Scientist: Which surface of this response regulator does the nanobody cover? Here are the sequences, each numbered sequentially along its chain.

Target: MTTGLDGCRVLVVEDESLVAMLLETMLEDMGCTPVGPIGTVDEALEVIAADPGLDAALLDVNVAGRVVFPVASALAERNVPFLFSTGYGEGGLPDDWRGRPTIQKPFTEATVREALQKTLGISLA

Starting nanobody: QVKLEESGGGLVQAGGSLRLSCAASERTSSIKQMAWFRQAPGAEREFVAVIYLRLDVTYYADSVKGRFTISRDNAKVTVYLQMNNLKREDTAVYFCAVAREYVVEFPPEFASYWGQGTQVTVSS

Predicted complex (target, then binder):
Amino acid sequence: MTTGLDGCRVLVVEDESLVAMLLETMLEDMGCTPVGPIGTVDEALEVIAADPGLDAALLDVNVAGRVVFPVASALAERNVPFLFSTGYGEGGLPDDWRGRPTIQKPFTEATVREALQKTLGISLA
Amino acid sequence: QVKLEESGGGLVQAGGSLRLSCAASERTSSIKQMAWFRQAPGAEREFVAVIYLRLDVTYYADSVKGRFTISRDNAKVTVYLQMNNLKREDTAVYFCAVAREYVVEFPPEFASYWGQGTQVTVSS
Repeated sequence: MTTGLDGCRVLVVEDESLVAMLLETMLEDMGCTPVGPIGTVDEALEVIAADPGLDAALLDVNVAGRVVFPVASALAERNVPFLFSTGYGEGGLPDDWRGRPTIQKPFTEATVREALQKTLGISLA
Repeated sequence: QVKLEESGGGLVQAGGSLRLSCAASERTSSIKQMAWFRQAPGAEREFVAVIYLRLDVTYYADSVKGRFTISRDNAKVTVYLQMNNLKREDTAVYFCAVAREYVVEFPPEFASYWGQGTQVTVSS
């Protein structure tokens, strides 16, 4: 079964190295090309500025003690779709970002795949 | 259905070592990770160690880091837990668990199969 994701370049912003490695592996298994993983807001902004070929992004809401929303703003300005990853028990997103696709830890490969498909507007039978 | 068979538990003096084994009934590509959990009397089941089989990467709870080592047999889906410098606090029933998908932050409810458990008792 095709996922519709083959060749998609997905920026991963996540500071916890095990989580980041698992996300990279999950994306590769889906046929995606992971960009990163990137562990800080500042580095993520540099990558967005330098890489015109991003198809999507997966953003952990809290990255190295900072909220990720400046990264979300930069992606929105470039019309790059994205989803958020949140920790257990975290509150909802600010009004500006409410309604964006979001996954909550703990999650599986299937969770990530379905959220990416939704983020990219992919519908499969 | 995968059956998990644990062995190697027993009684050991503090400072000693034990090696636990967990054998899956068959090798299958659908098993993505194998882990050890433990449960002391009156406590919740807690994570000990995990190995991500395709990645050959390990991760440990802080309480056992540096003392325990998870490893595997390349020929079978069999994992081991080498437990060194055992302490009274390590006394528990140790359970093997598998997951069929990669799971970020592996809580017990995401395990696909559990072993029966093997008792480890550390005496002072």

Colleague: It covers a largely hydrophobic helical face from target L18 to D29, and the neighbouring K105 to A110, where a loop enters a helix. Every structure and effect here is predicted, and none is measured.

Scientist: Does a candidate with R54K, Y59L and V104L gain affinity?

Colleague: No, predicted affinity falls. Originally, binder R54 forms a salt bridge with target D29, and Y59 rests on target L18. Binder V104 nestles among target V19, L22, K105 and F107, with a backbone hydrogen bond to F107. The new pose is uncertain, so I cannot single out a cause.

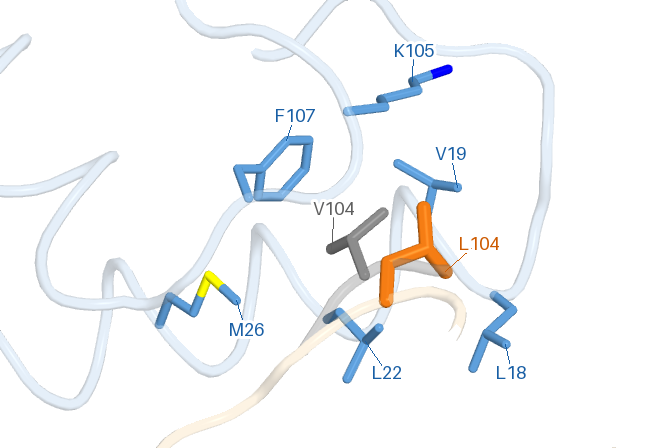
V104L near target V19, L22 and F107, with the old side chain gray, the new orange and the target blue. In every panel, a dashed line is a polar contact in that particular model; the description keeps to bonds found in a majority of the models.

Scientist: Can Y52L, V104A and F110Y out-bind the working design, still our starting sequence?

Colleague: No, the prediction falls far short, with no reliable pose. Binder Y52 normally covers target L18 and L22, while F110 lies against target P106 and T108. Shrinking Y52 and V104 may leave hydrophobic surface uncovered.

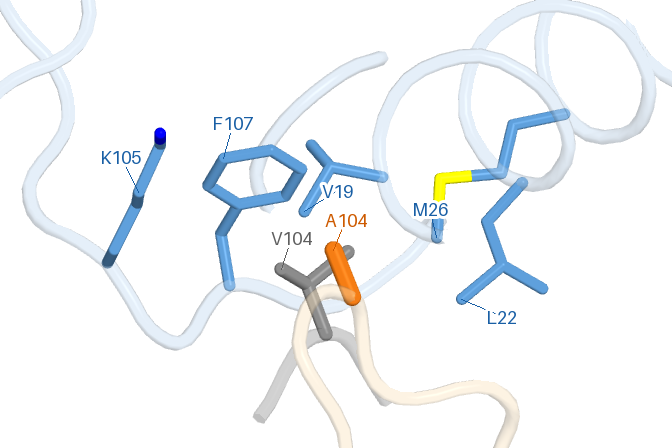
V104A beside target V19, L22 and F107.

Scientist: Would Y52F, V57F and V104I bind better or worse?

Colleague: Much worse, as modelled, and the placement is unclear. Binder V57 ordinarily touches target M21. Extra bulk there or at 104 could crowd the interface, though losing the Y52 hydroxyl might also matter.

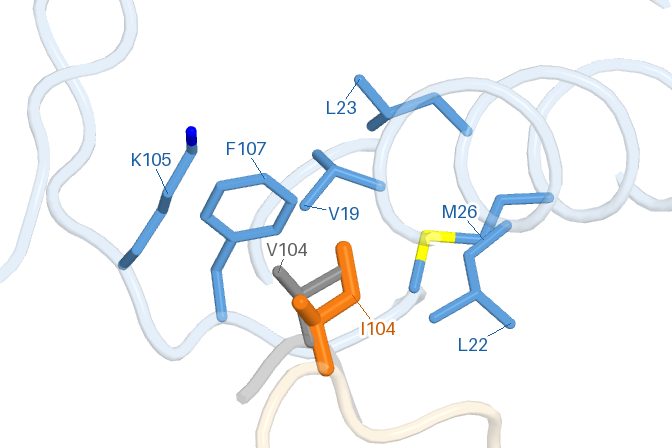
V104I beside target V19, L22 and F107.

Scientist: How would you characterise D56G, V57T and S112D?

Colleague: Neutral: predicted binding is about the same. Threonine, shaped much like valine, still touches target M21. Binder positions 56 and 112 make no steady contact before or after, and binder K32 gains a salt bridge to target D29. We keep the starting sequence.

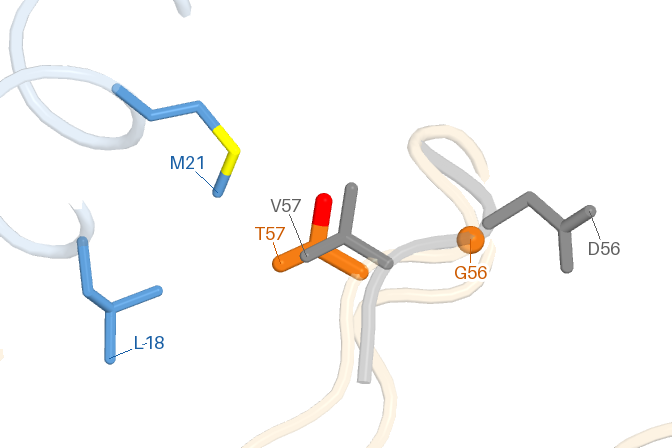
V57T and D56G with target L18 and M21.

Scientist: Do R54L, V57Y and F110I raise affinity?

Colleague: No, computed affinity drops sharply, and no dependable pose emerges. Leucine cannot replace arginine's charge pairing with target D29, and isoleucine lacks the flat ring that meets target P106. Either loss could contribute.

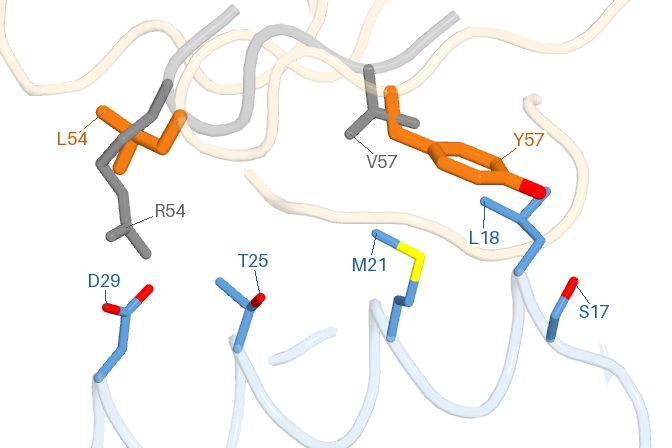
V57Y and R54L with target M21, T25 and D29.

Scientist: Can R54W, V57Y and Y59R beat the working design?

Colleague: No, they are predicted to trail badly, with the pose unresolved. The charge facing target D29 goes, a large ring replaces valine at target M21, and a charge arrives by hydrophobic target L18. Each is a plausible mismatch.

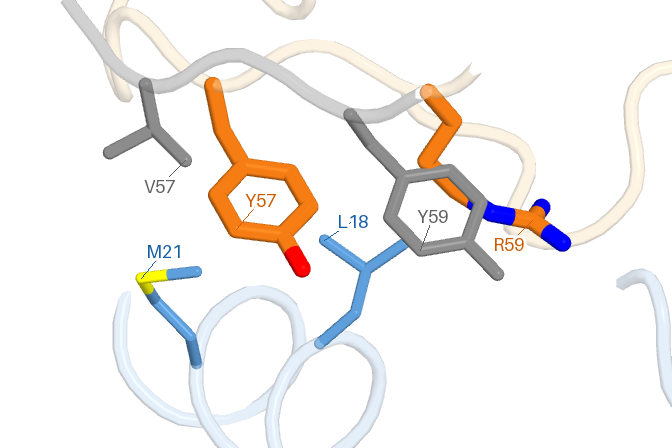
V57Y and Y59R with target L18 and M21.

Scientist: Would L55Y with E101R be better or worse?

Colleague: Far worse in the prediction, without a trustworthy pose. Binder L55 normally contacts target M21 and T25. Binder E101 touches target T108 and hydrogen-bonds to the A110 backbone. Arginine's side chain cannot accept a hydrogen bond as glutamate's does, which may explain part of the loss.

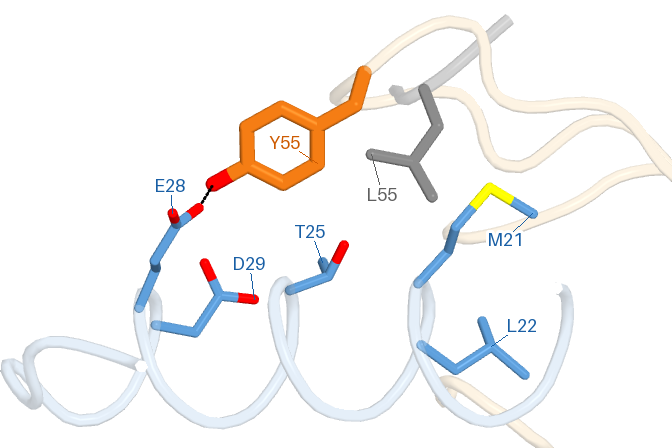
L55Y beside target M21, L22 and T25.

Scientist: What is the effect of V57M and V104L?

Colleague: Strongly unfavourable for predicted binding, and the pose is doubtful. Both stay hydrophobic but lengthen a valine, so I suspect that shape matters against target M21 or between target V19 and F107.

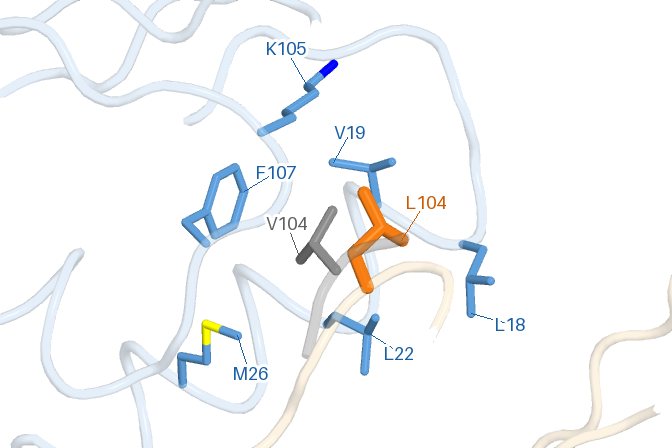
V104L beside target V19, L22 and F107.

Scientist: Is Y102I with E109K a gain in affinity?

Colleague: Yes, predicted affinity improves. Binder Y102 touches target L22 and T25; isoleucine keeps these, reaches M26 and adds a backbone hydrogen bond to target E109. The binder's own residue 109 has no steady contact as glutamate or lysine. Both substitutions enter the working design.

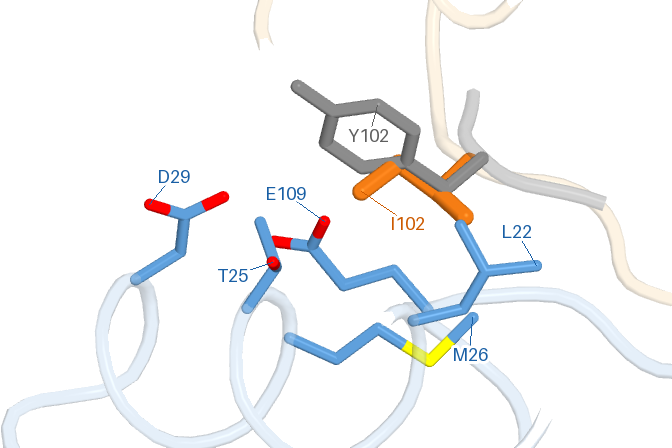
Y102I with target L22, T25, M26 and E109.

Scientist: Can I102Y with S112D out-bind that?

Colleague: No, the predictions roughly tie, so the working design stands. Tyrosine keeps isoleucine's contacts and backbone bond, residue 112 still has no steady partner, and binder V103 loses contact with target T108. The earlier gain therefore seems not to need isoleucine. E109K may help indirectly, perhaps through charge.

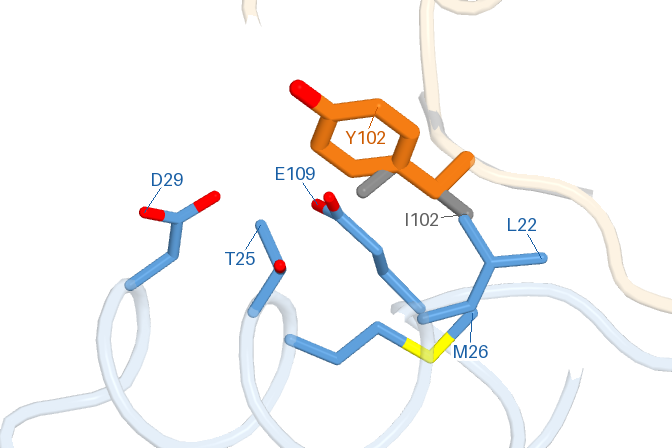
I102Y with target L22, T25, M26 and E109.

Scientist: Would R54G and F110Y bind better or worse?

Colleague: Far worse, by prediction, with no settled placement. Glycine removes the binder's side chain at 54 and may loosen CDR2, while tyrosine adds a hydroxyl to the ring against target P106 and T108. Their effects cannot be separated.

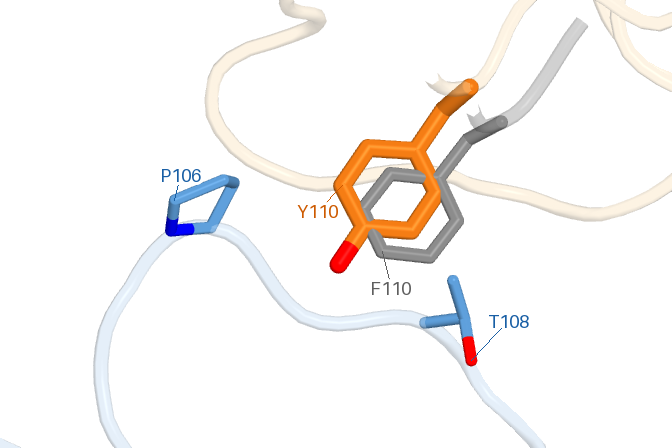
F110Y beside target P106 and T108.

Scientist: How do R54N and E105F affect binding?

Colleague: Predicted binding suffers heavily, and the pose is unreliable. Binder E105 lies against target K105 and P106, where an acid may suit the nearby lysine better than a bulky ring. Asparagine also removes the positive charge at 54.

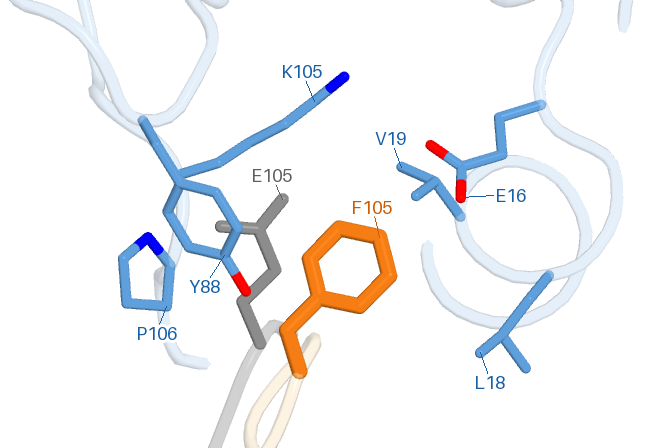
E105F near target E16, K105 and P106.

Scientist: Do A99T, I102Y and V103T increase affinity?

Colleague: Yes, predicted affinity rises greatly. Binder residue 99 still makes no steady contact, and 102 keeps its partners. At 103, valine's packing on target T108 gives way to threonine grazing L22, M26, F107 and T108. Binder V104 gains contact with target K105 as E105 loses it, and binder F110 reaches target F107. CDR3 may be seated better, though no single substitution can take the credit. All three join the working design.

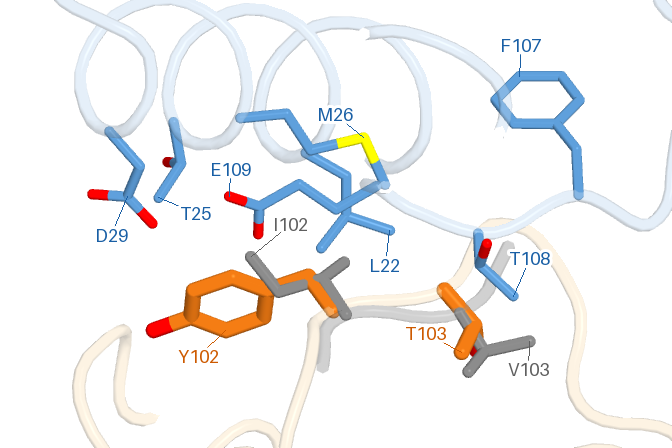
I102Y and V103T with target L22, M26, F107 and T108.

Scientist: Can Y59Q, Y102V and T103I surpass it?

Colleague: No, they fall far behind in the prediction, with an uncertain pose. Removing the binder's rings from target L18 and from L22, T25 and M26 probably costs packing, although isoleucine is tolerated at 102.

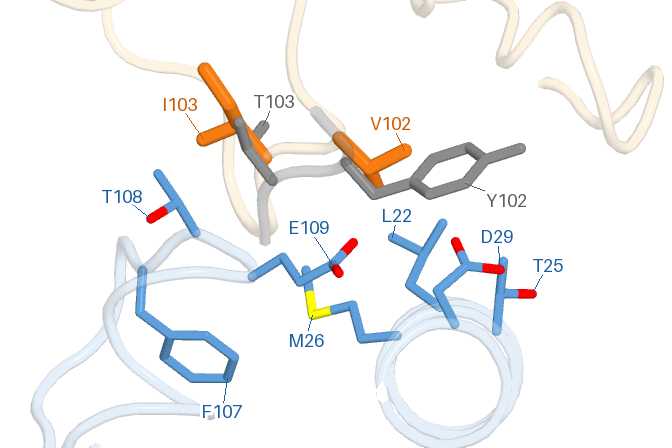
Y102V and T103I with target L22, T25, M26 and T108.

Scientist: Would T103Y and V104M be better or worse?

Colleague: Much worse, as computed, and no clear pose remains. Both enlarge side chains facing target L22 and F107, which could disturb the backbone bond between binder 104 and target F107.

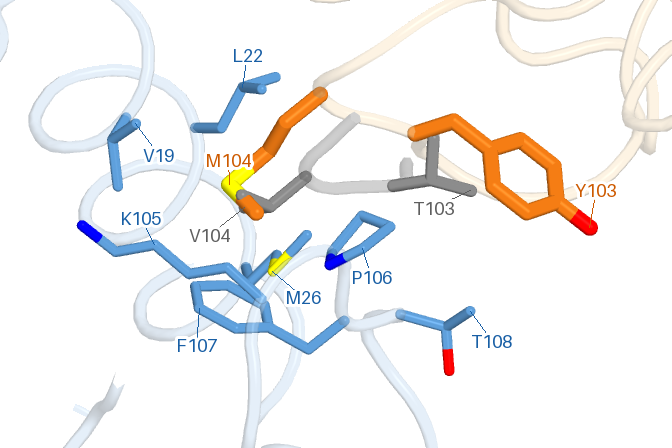
V104M and T103Y with target V19, L22, F107 and T108.

Scientist: How would you describe T103V with F110L?

Colleague: Very unfavourable for predicted binding. Valine grazes the same residues as threonine, but leucine at 110 keeps only target P106, losing F107 and T108. Binder E105 regains target K105 yet sits near the like-charged target E16. The lost ring is the likelier culprit, though it is not isolated.

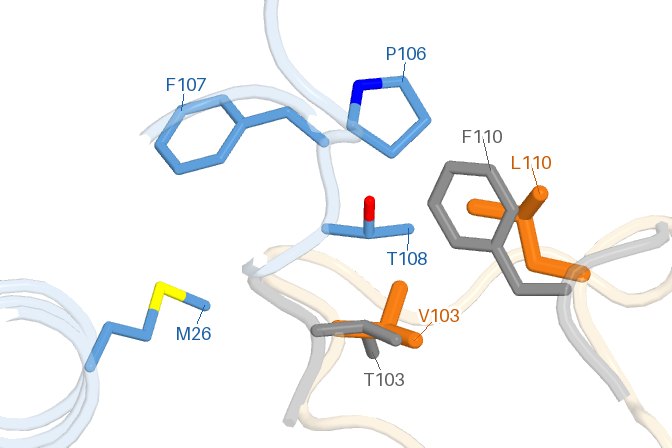
F110L and T103V with target P106, F107 and T108.

Scientist: Which design comes out best overall?

Colleague: The one differing from the start by A99T, V103T and E109K. It is predicted to bind far better, with a confidently modelled interface.

Final nanobody: QVKLEESGGGLVQAGGSLRLSCAASERTSSIKQMAWFRQAPGAEREFVAVIYLRLDVTYYADSVKGRFTISRDNAKVTVYLQMNNLKREDTAVYFCAVTREYTVEFPPKFASYWGQGTQVTVSS

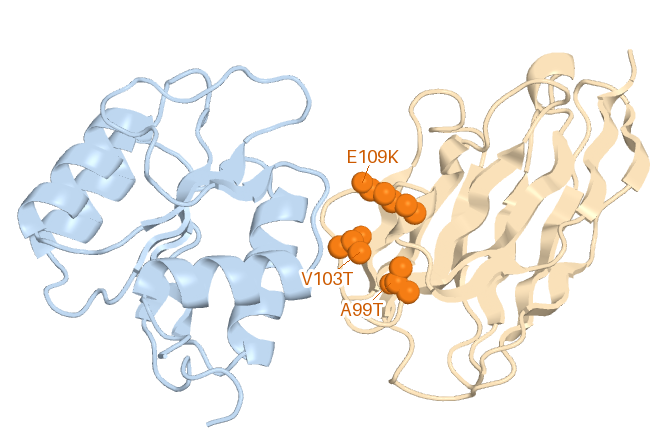
The whole final complex, with the target pale blue, the binder pale orange and side chains differing from the start as orange spheres.

Scientist: So what does this target want from a binder?

Colleague: The predictions favour hydrophobic cover on the helix: binder Y52 and Y59 on target L18, L55 and valine or threonine at 57 on M21, and tyrosine or isoleucine at 102 on L22, T25 and M26. Along the target loop, they favour a compact V104 bonded to the F107 backbone, the F110 ring across P106 to T108, and E105 and P107 against P106, with a small residue at 103. Binder E101 bonds to the target A110 backbone, and binder K32 supplies the final salt bridge to target D29.

They disfavour candidates that enlarge binder 57, resize V104, or replace R54 or F110. Those substitutions always come with others, so each warning is an inference.